# Side-chain swaps in a nanobody against ribosomal protein bS6

The target is small ribosomal subunit protein bS6 from Cyanophyceae: MSHSYELVYILRPDLTEEQVQQVVNKYRDLLIEQKAEDVQIKIWGKRRLAYPIAKHQDGTYVQVNYTGDGTQVAPVERAMRLSDEVIRYLTIKLEEKKSAAKASESAQADKAEV

The starting nanobody is: ELQLVESGGGLVQAGGSLTVSCAASGFTFGIDVMGWSRQAPGKERELVAAIILGVVTGYADTVKGRFTISRDNAKNTLYLQMNSLKPEDTAMYYCAASKGRSDYEYGGNFDYWGQGTQVTVSG

Backbone model:
């Protein structure tokens, strides 16, 4: 079963642009290794956080949309959990498969121009 | 606990514009996803727009380019600006919110819902 996923992660605000790009490339490559398709990445840049995380008031936001069967989520999130650069991450399943998702009356975020 | 109250619904002619608002009160710390869902009579509820971690926005294909979601973090208020409204946009519009879940696997459920505000678009 193939679904659309949206991964949003926030990087420490003190990373250089080069360091940000290196982290972005690492997780893009991990997604591809895990057989994700149609990987689309948008770097939103540094923003004020909606609430402080580890005493940071700001963070660099990265949005990743991809198509996959869900097996990508755990390894990517584990890598982020273990990293020193990622202070917050969240994966959202965007498309509902009626036979598989009956247990949740899900709200879905769809891909959109940003 | 978190409470969501929608406002701003009403009757509008096709082609018109309307902004609906959602005031969040109570314990708003740690809310990672907010969004607008709508339900027309006899139809399944559908997610219209979401804002993730206060910044990243997404839209259903049916509203892309016409609707804009935004959040005022200082006021804890979520907005949906709806332009170029069509009769098929007629629905009860619900504000929704969720605390983030890093182990999400099968579709999203919002943890908190408002009571809804009716938007009716006449042609």

The site lies mainly on the target's strands, where Val8, Ile10, Trp44, Tyr61, Leu90 and Ile92 offer nonpolar surface, much of it met by the binder's CDR2. CDR1 reaches the target's Arg88 and loop residue Tyr51, while CDR3 lies against Ile92 and Lys93.

All structures and binding outcomes here come from computation rather than experiment. Numbering is sequential along each chain. Each round modifies the reference, the best design so far.

## Round 1: V56W and Y59L

In CDR2, Val56 rests against target Val8, Trp44 and Gln63, while Tyr59 has no lasting contact. Predicted affinity decreases sharply. The model cannot place the variant reliably, perhaps because tryptophan is too bulky here.

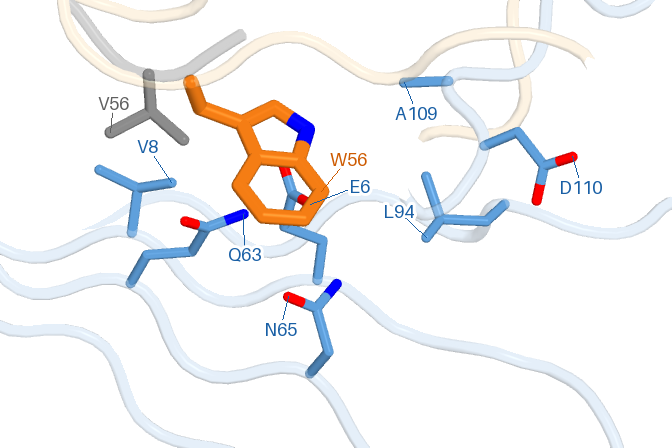
V56W overlaid on the reference pose, with the old side chain gray, the new one orange and target residues, including Val8 and Gln63, blue. Throughout, dashed lines are the polar contacts of just the one model drawn; the text follows the consensus of the predictions, so the two can differ.

## Round 2: V56L and T57P

Val56 changes again, along with Thr57, which grazes target Trp44 and Gln63. This variant is more likely to bind, by the model, and becomes the reference.

Leu56 keeps valine's partners and adds target Tyr61, while Pro57 settles against Trp44. The pose shifts, letting binder Asn73 hydrogen-bond to the backbone of target Arg48. Proline may stiffen the loop as well as add packing, but neither swap is tested alone.

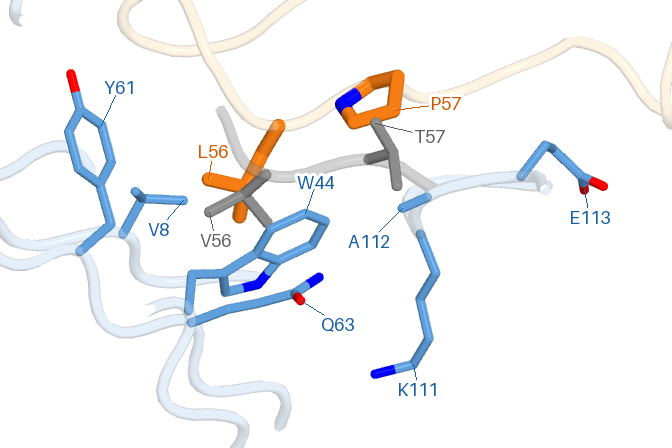
V56L and T57P with target Val8, Trp44, Tyr61 and Gln63.

## Round 3: D32N and L56F

Asp32 in CDR1 hydrogen-bonds to target Tyr51 and forms a salt bridge with Arg88; Leu56 sits against the target's Val8–Trp44 patch. Binding becomes far less likely, by the model, and no dependable pose emerges. Asparagine lacks the salt bridge's negative charge, and phenylalanine may crowd the patch.

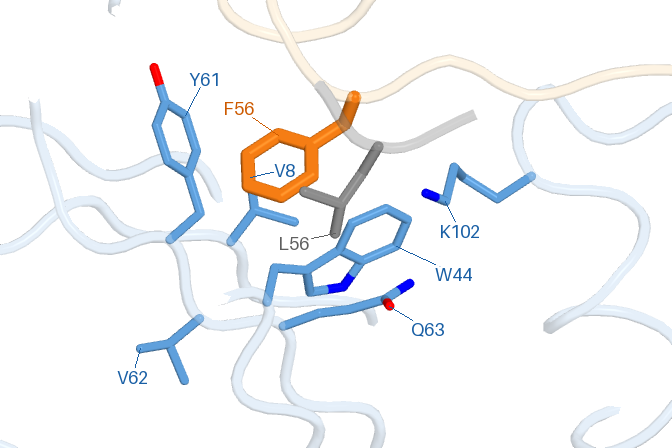
L56F with target Val8, Trp44, Tyr61 and Gln63.

## Round 4: D32I and V55I

These swaps replace Asp32, the partner of target Tyr51 and Arg88, and CDR2's Val55, which touches target Arg47 and Tyr61. A large decrease in predicted affinity follows, with the placement uncertain. Isoleucine cannot make aspartate's polar bonds, though added bulk at 55 could also matter.

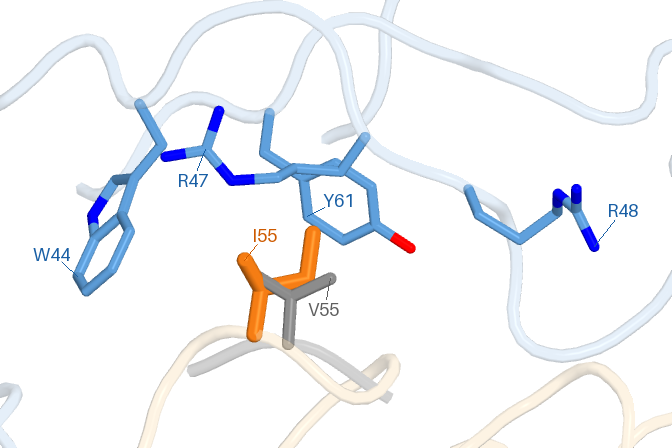
V55I overlaid on the reference pose, near target Trp44, Arg47 and Tyr61.

## Round 5: L53W and Y106L

CDR2's Leu53 contacts target Val8 and Ile10, and its backbone hydrogen-bonds to Tyr61. CDR3's Tyr106 lies on target Ile92 and Leu94, bonding backbone to backbone with Lys93. Predicted affinity decreases.

Trp53 spreads across more of the target, including Arg88, Tyr89 and Leu90, but Leu106 keeps only Ile92. The pose shifts and those hydrogen bonds disappear, so broader packing may not repay the losses.

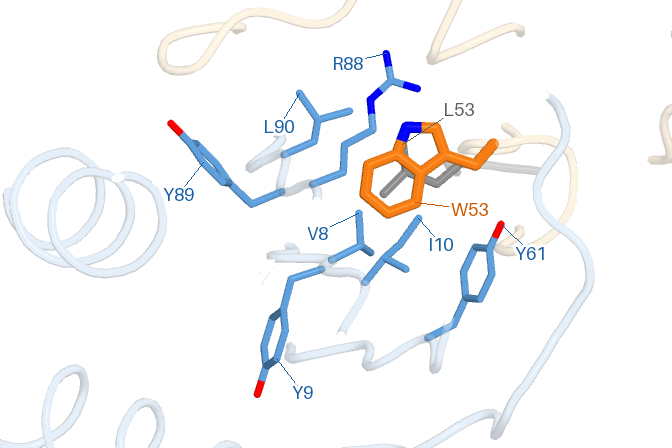
L53W with target Val8, Ile10, Tyr61, Arg88 and Leu90.

## Round 6: Y59F and E105D

Binder Tyr59 has no stable partner, whereas CDR3's Glu105 forms a salt bridge with target Lys93. The model rates this pair less likely to bind. Phe59 stays unengaged, and Asp105 loses the bridge and sits near target Glu95. The shorter acid plausibly trades attraction for repulsion.

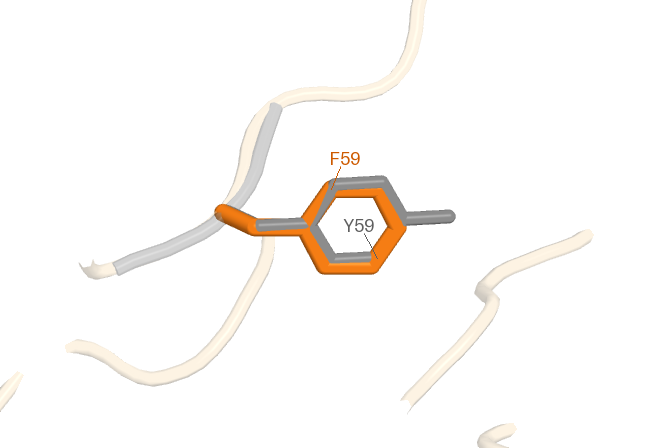
Y59F, with the old binder overlaid on the new pose and no target residue close enough to draw.

## Round 7: T28R and G30A

In CDR1, Thr28 brushes target Tyr51, and Gly30 lightly meets Tyr51 and Arg88. Predicted affinity decreases steeply. Arg28 finds no steady partner; Ala30 presses on Tyr51, while binder Phe29 loses that contact. Even an added methyl group may rearrange this loop, although arginine could contribute.

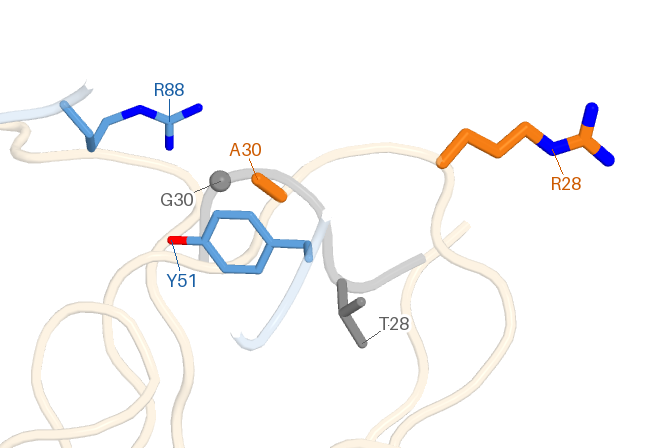
T28R and G30A with target Tyr51 and Arg88.

## Round 8: G100R and Y104F

CDR3's Gly100 skims target Arg88 and Leu90. Its Tyr104 rests on target Ile92 and shares a backbone hydrogen bond with Lys93. The result is far less likely to bind, by the model, and lacks a reliable pose. A long, positive side chain near Arg88 could cause crowding and repulsion.

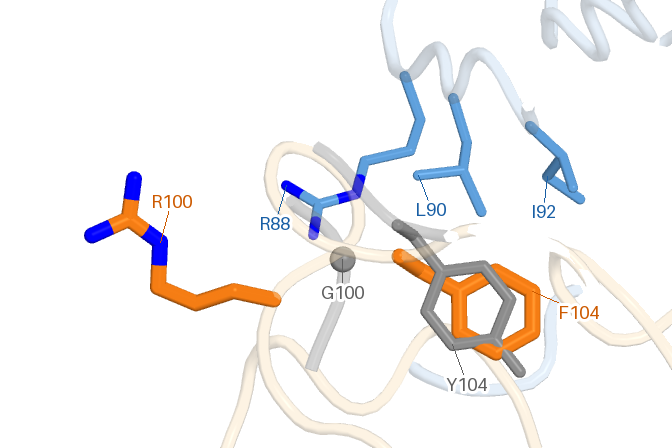
G100R and Y104F overlaid on the reference pose, near target Arg88, Leu90 and Ile92.

## Round 9: L53K and V55I

Binder Leu53 covers target Val8 and Ile10, while binder Val55 meets Arg47 and Tyr61. Predicted affinity decreases greatly, and the pose is unresolved. Burying lysine's charge against nonpolar residues is probably costly, but V55I may share the blame.

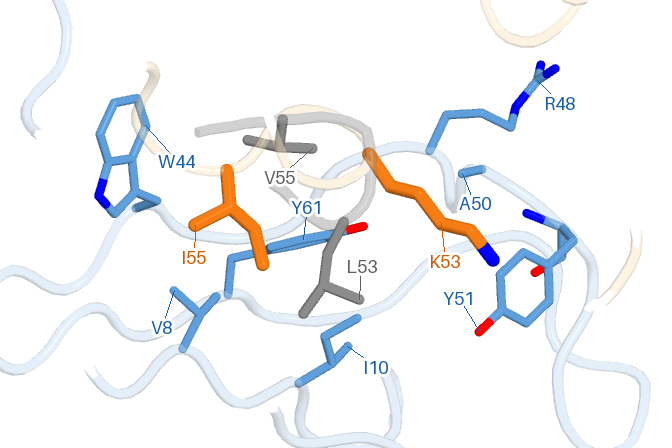
L53K and V55I overlaid on the reference pose, near target Val8, Ile10, Trp44 and Tyr61.

## Round 10: Y59M and Y104W

The binder's unengaged Tyr59 changes together with Tyr104, which contacts target Ile92 and the Lys93 backbone. By the model, binding is less likely. Met59 gains no partner, and Trp104 keeps Ile92 but loses the backbone bond as the pose shifts. These contacts do not establish which swap is responsible.

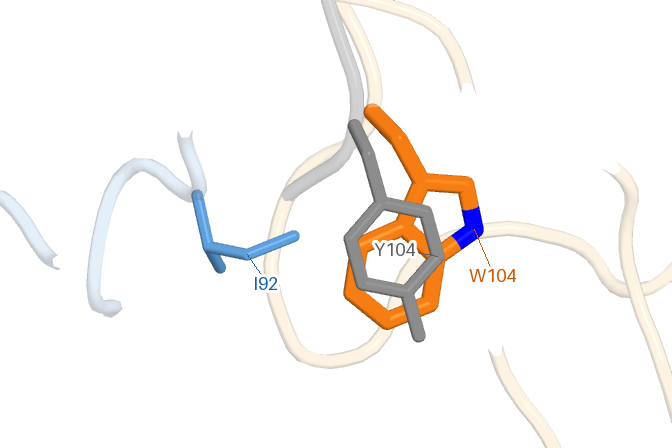
Y104W with target Ile92.

## Round 11: Y104F and G107H

Tyr104, beside target Ile92 and Lys93, is now swapped with CDR3's Gly107, which has no persistent contact. Predicted affinity is essentially unchanged, and the reference stays.

His107 remains free, and Phe104 keeps Ile92 without the backbone bond. That bond and tyrosine's hydroxyl thus seem dispensable, pointing to G100R as the likelier problem in round 8.

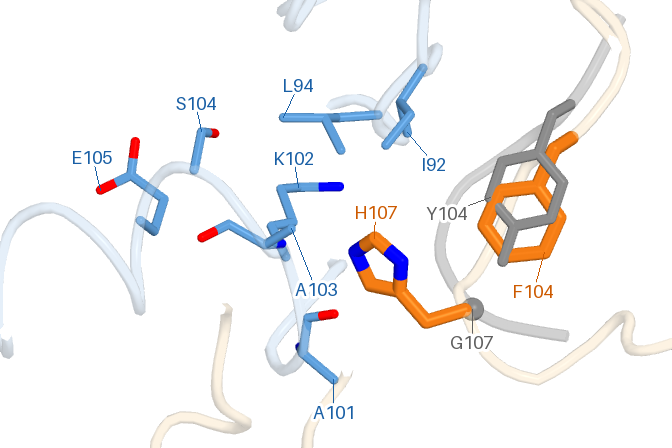
Y104F and G107H with target Ile92 and Leu94.

## Round 12: V55M and Y106T

Binder Val55 lies against target Arg47 and Tyr61, and binder Tyr106 spans Ile92 to Leu94. The model finds binding much less likely and offers no convincing placement. Threonine may be too small to replace the ring, and methionine may fit poorly where compact valine sits.

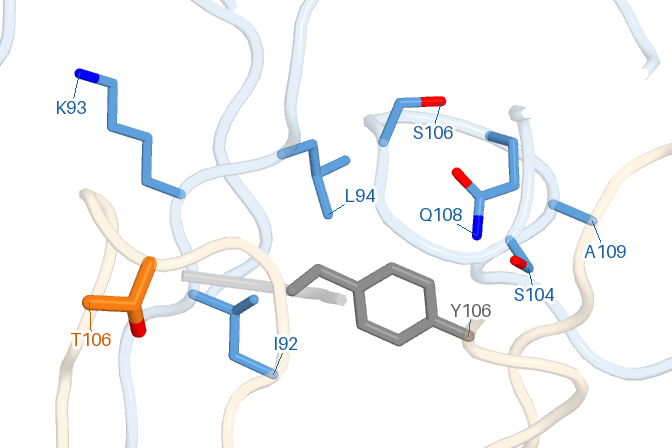
Y106T overlaid on the reference pose, near target Ile92, Lys93 and Leu94.

## Round 13: G54R and Y106G

CDR2's Gly54 just reaches target Ala50, while binder Tyr106 lies along the Ile92–Leu94 strand. Predicted affinity decreases heavily, with no trustworthy pose. Glycine at 106 removes side-chain packing, and arginine at 54 may strain the loop.

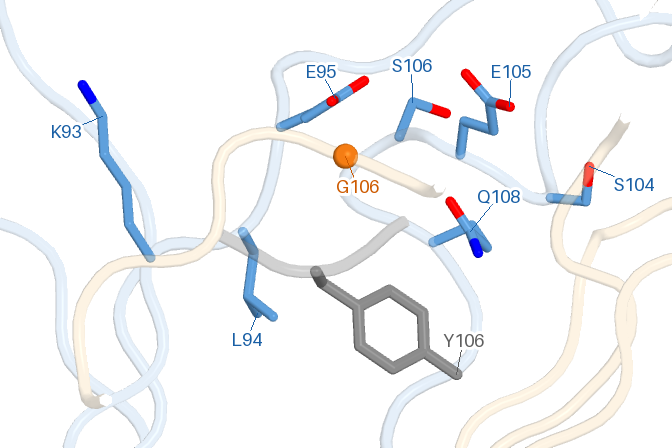
Y106G overlaid on the reference pose, near target Lys93, Leu94 and Glu95.

## Round 14: L56V and D103T

Binder Leu56 touches target Val8, Trp44, Tyr61 and Gln63; CDR3's Asp103 has no regular partner. Predicted affinity increases, and both swaps enter the reference.

Val56 gives up Tyr61, and Thr103 grazes target Thr91 and Ile92. In the shifted pose, binder Ile52 gains target Glu6 and Leu90, and binder Leu53 gains Arg88, while the binder's Asn73 loses contacts. Better seating of CDR2 may explain the gain, though neither swap is isolated.

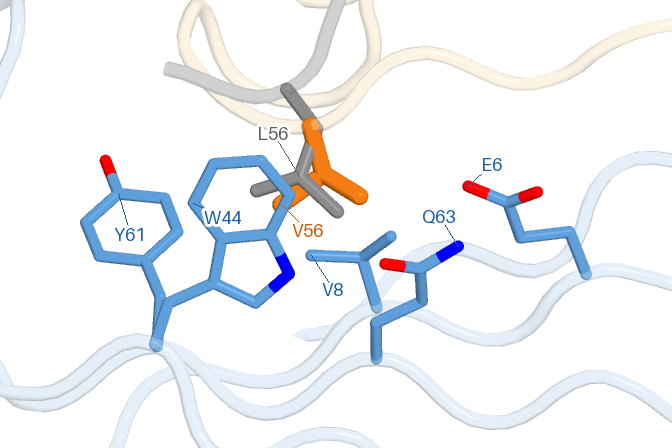
L56V with target Glu6, Val8, Trp44, Tyr61 and Gln63.

## Round 15: V56L and Y59M

Binder Val56 meets target Val8, Trp44 and Gln63, and binder Tyr59 now brushes Glu6 and Leu94. This combination is far less likely to bind, by the model.

Leu56 regains target Tyr61, but Met59 sits idle and binder Ile52 loses Glu6 and Leu90. Leucine accompanies a gain in round 2, so its effect may depend on context, or losing Tyr59 may be the main cost.

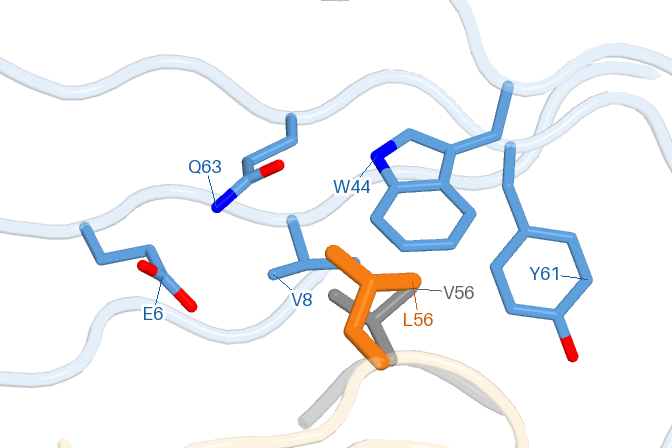
V56L with target Glu6, Val8, Trp44, Tyr61 and Gln63.

## Round 16: D32P and R101H

Binder Asp32 bonds with target Tyr51 and Arg88, while CDR3's Arg101 skims Leu90. There is a large decrease in predicted affinity. Pro32 touches target Leu90 instead of the polar partners, and His101 holds no contact. Losing aspartate's bonds is a likely cause, consistent with rounds 3 and 4.

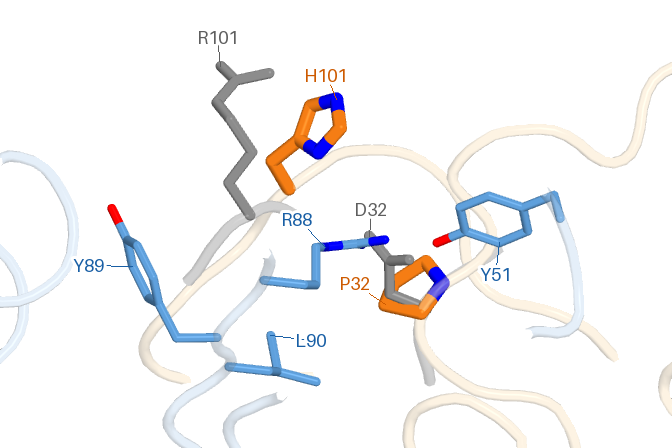
D32P and R101H with target Tyr51, Arg88, Tyr89 and Leu90.

## The final design: T57P and D103T

The round 14 variant ranks highest: ELQLVESGGGLVQAGGSLTVSCAASGFTFGIDVMGWSRQAPGKERELVAAIILGVVPGYADTVKGRFTISRDNAKNTLYLQMNSLKPEDTAMYYCAASKGRSTYEYGGNFDYWGQGTQVTVSG

With position 56 back to valine, it differs from the start only by T57P and D103T. Its predicted affinity is far higher, and the modelled interface is moderately confident.

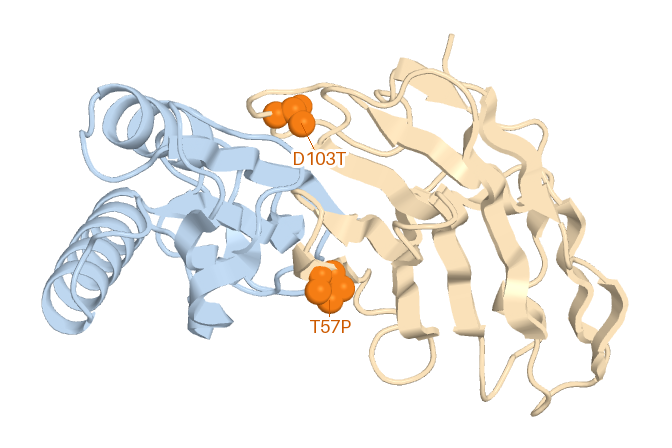
The final complex, target pale blue and binder pale orange, with the T57P and D103T side chains as orange spheres.

## What this target wants from a binder

The predictions favor a compact, nonpolar CDR2. Its Ile52 and Leu53 cover target Val8, Ile10, Leu90 and Ile92, while its Val55, Val56 and Pro57 gather around target Trp44. In CDR1, they favor a negative Asp32 facing target Arg88 and Tyr51, with an aromatic Phe29 alongside. In CDR3, they favor a tyrosine ring at 106 against target Lys93 to Glu95 and a neutral Thr103, while position 104 appears to tolerate phenylalanine. The final pose also sets framework Leu47 on target Leu94 and pairs framework Asp61 with target Lys97.

The predictions argue against charge or great bulk at binder position 53, aromatic rings at 56, larger residues at glycines 30, 54 and 100, and shortening Glu105. Every variant replacing binder Tyr59 also ranks lower, which its sparse contacts do not explain. Because the swaps come in pairs, each of these preferences remains an inference.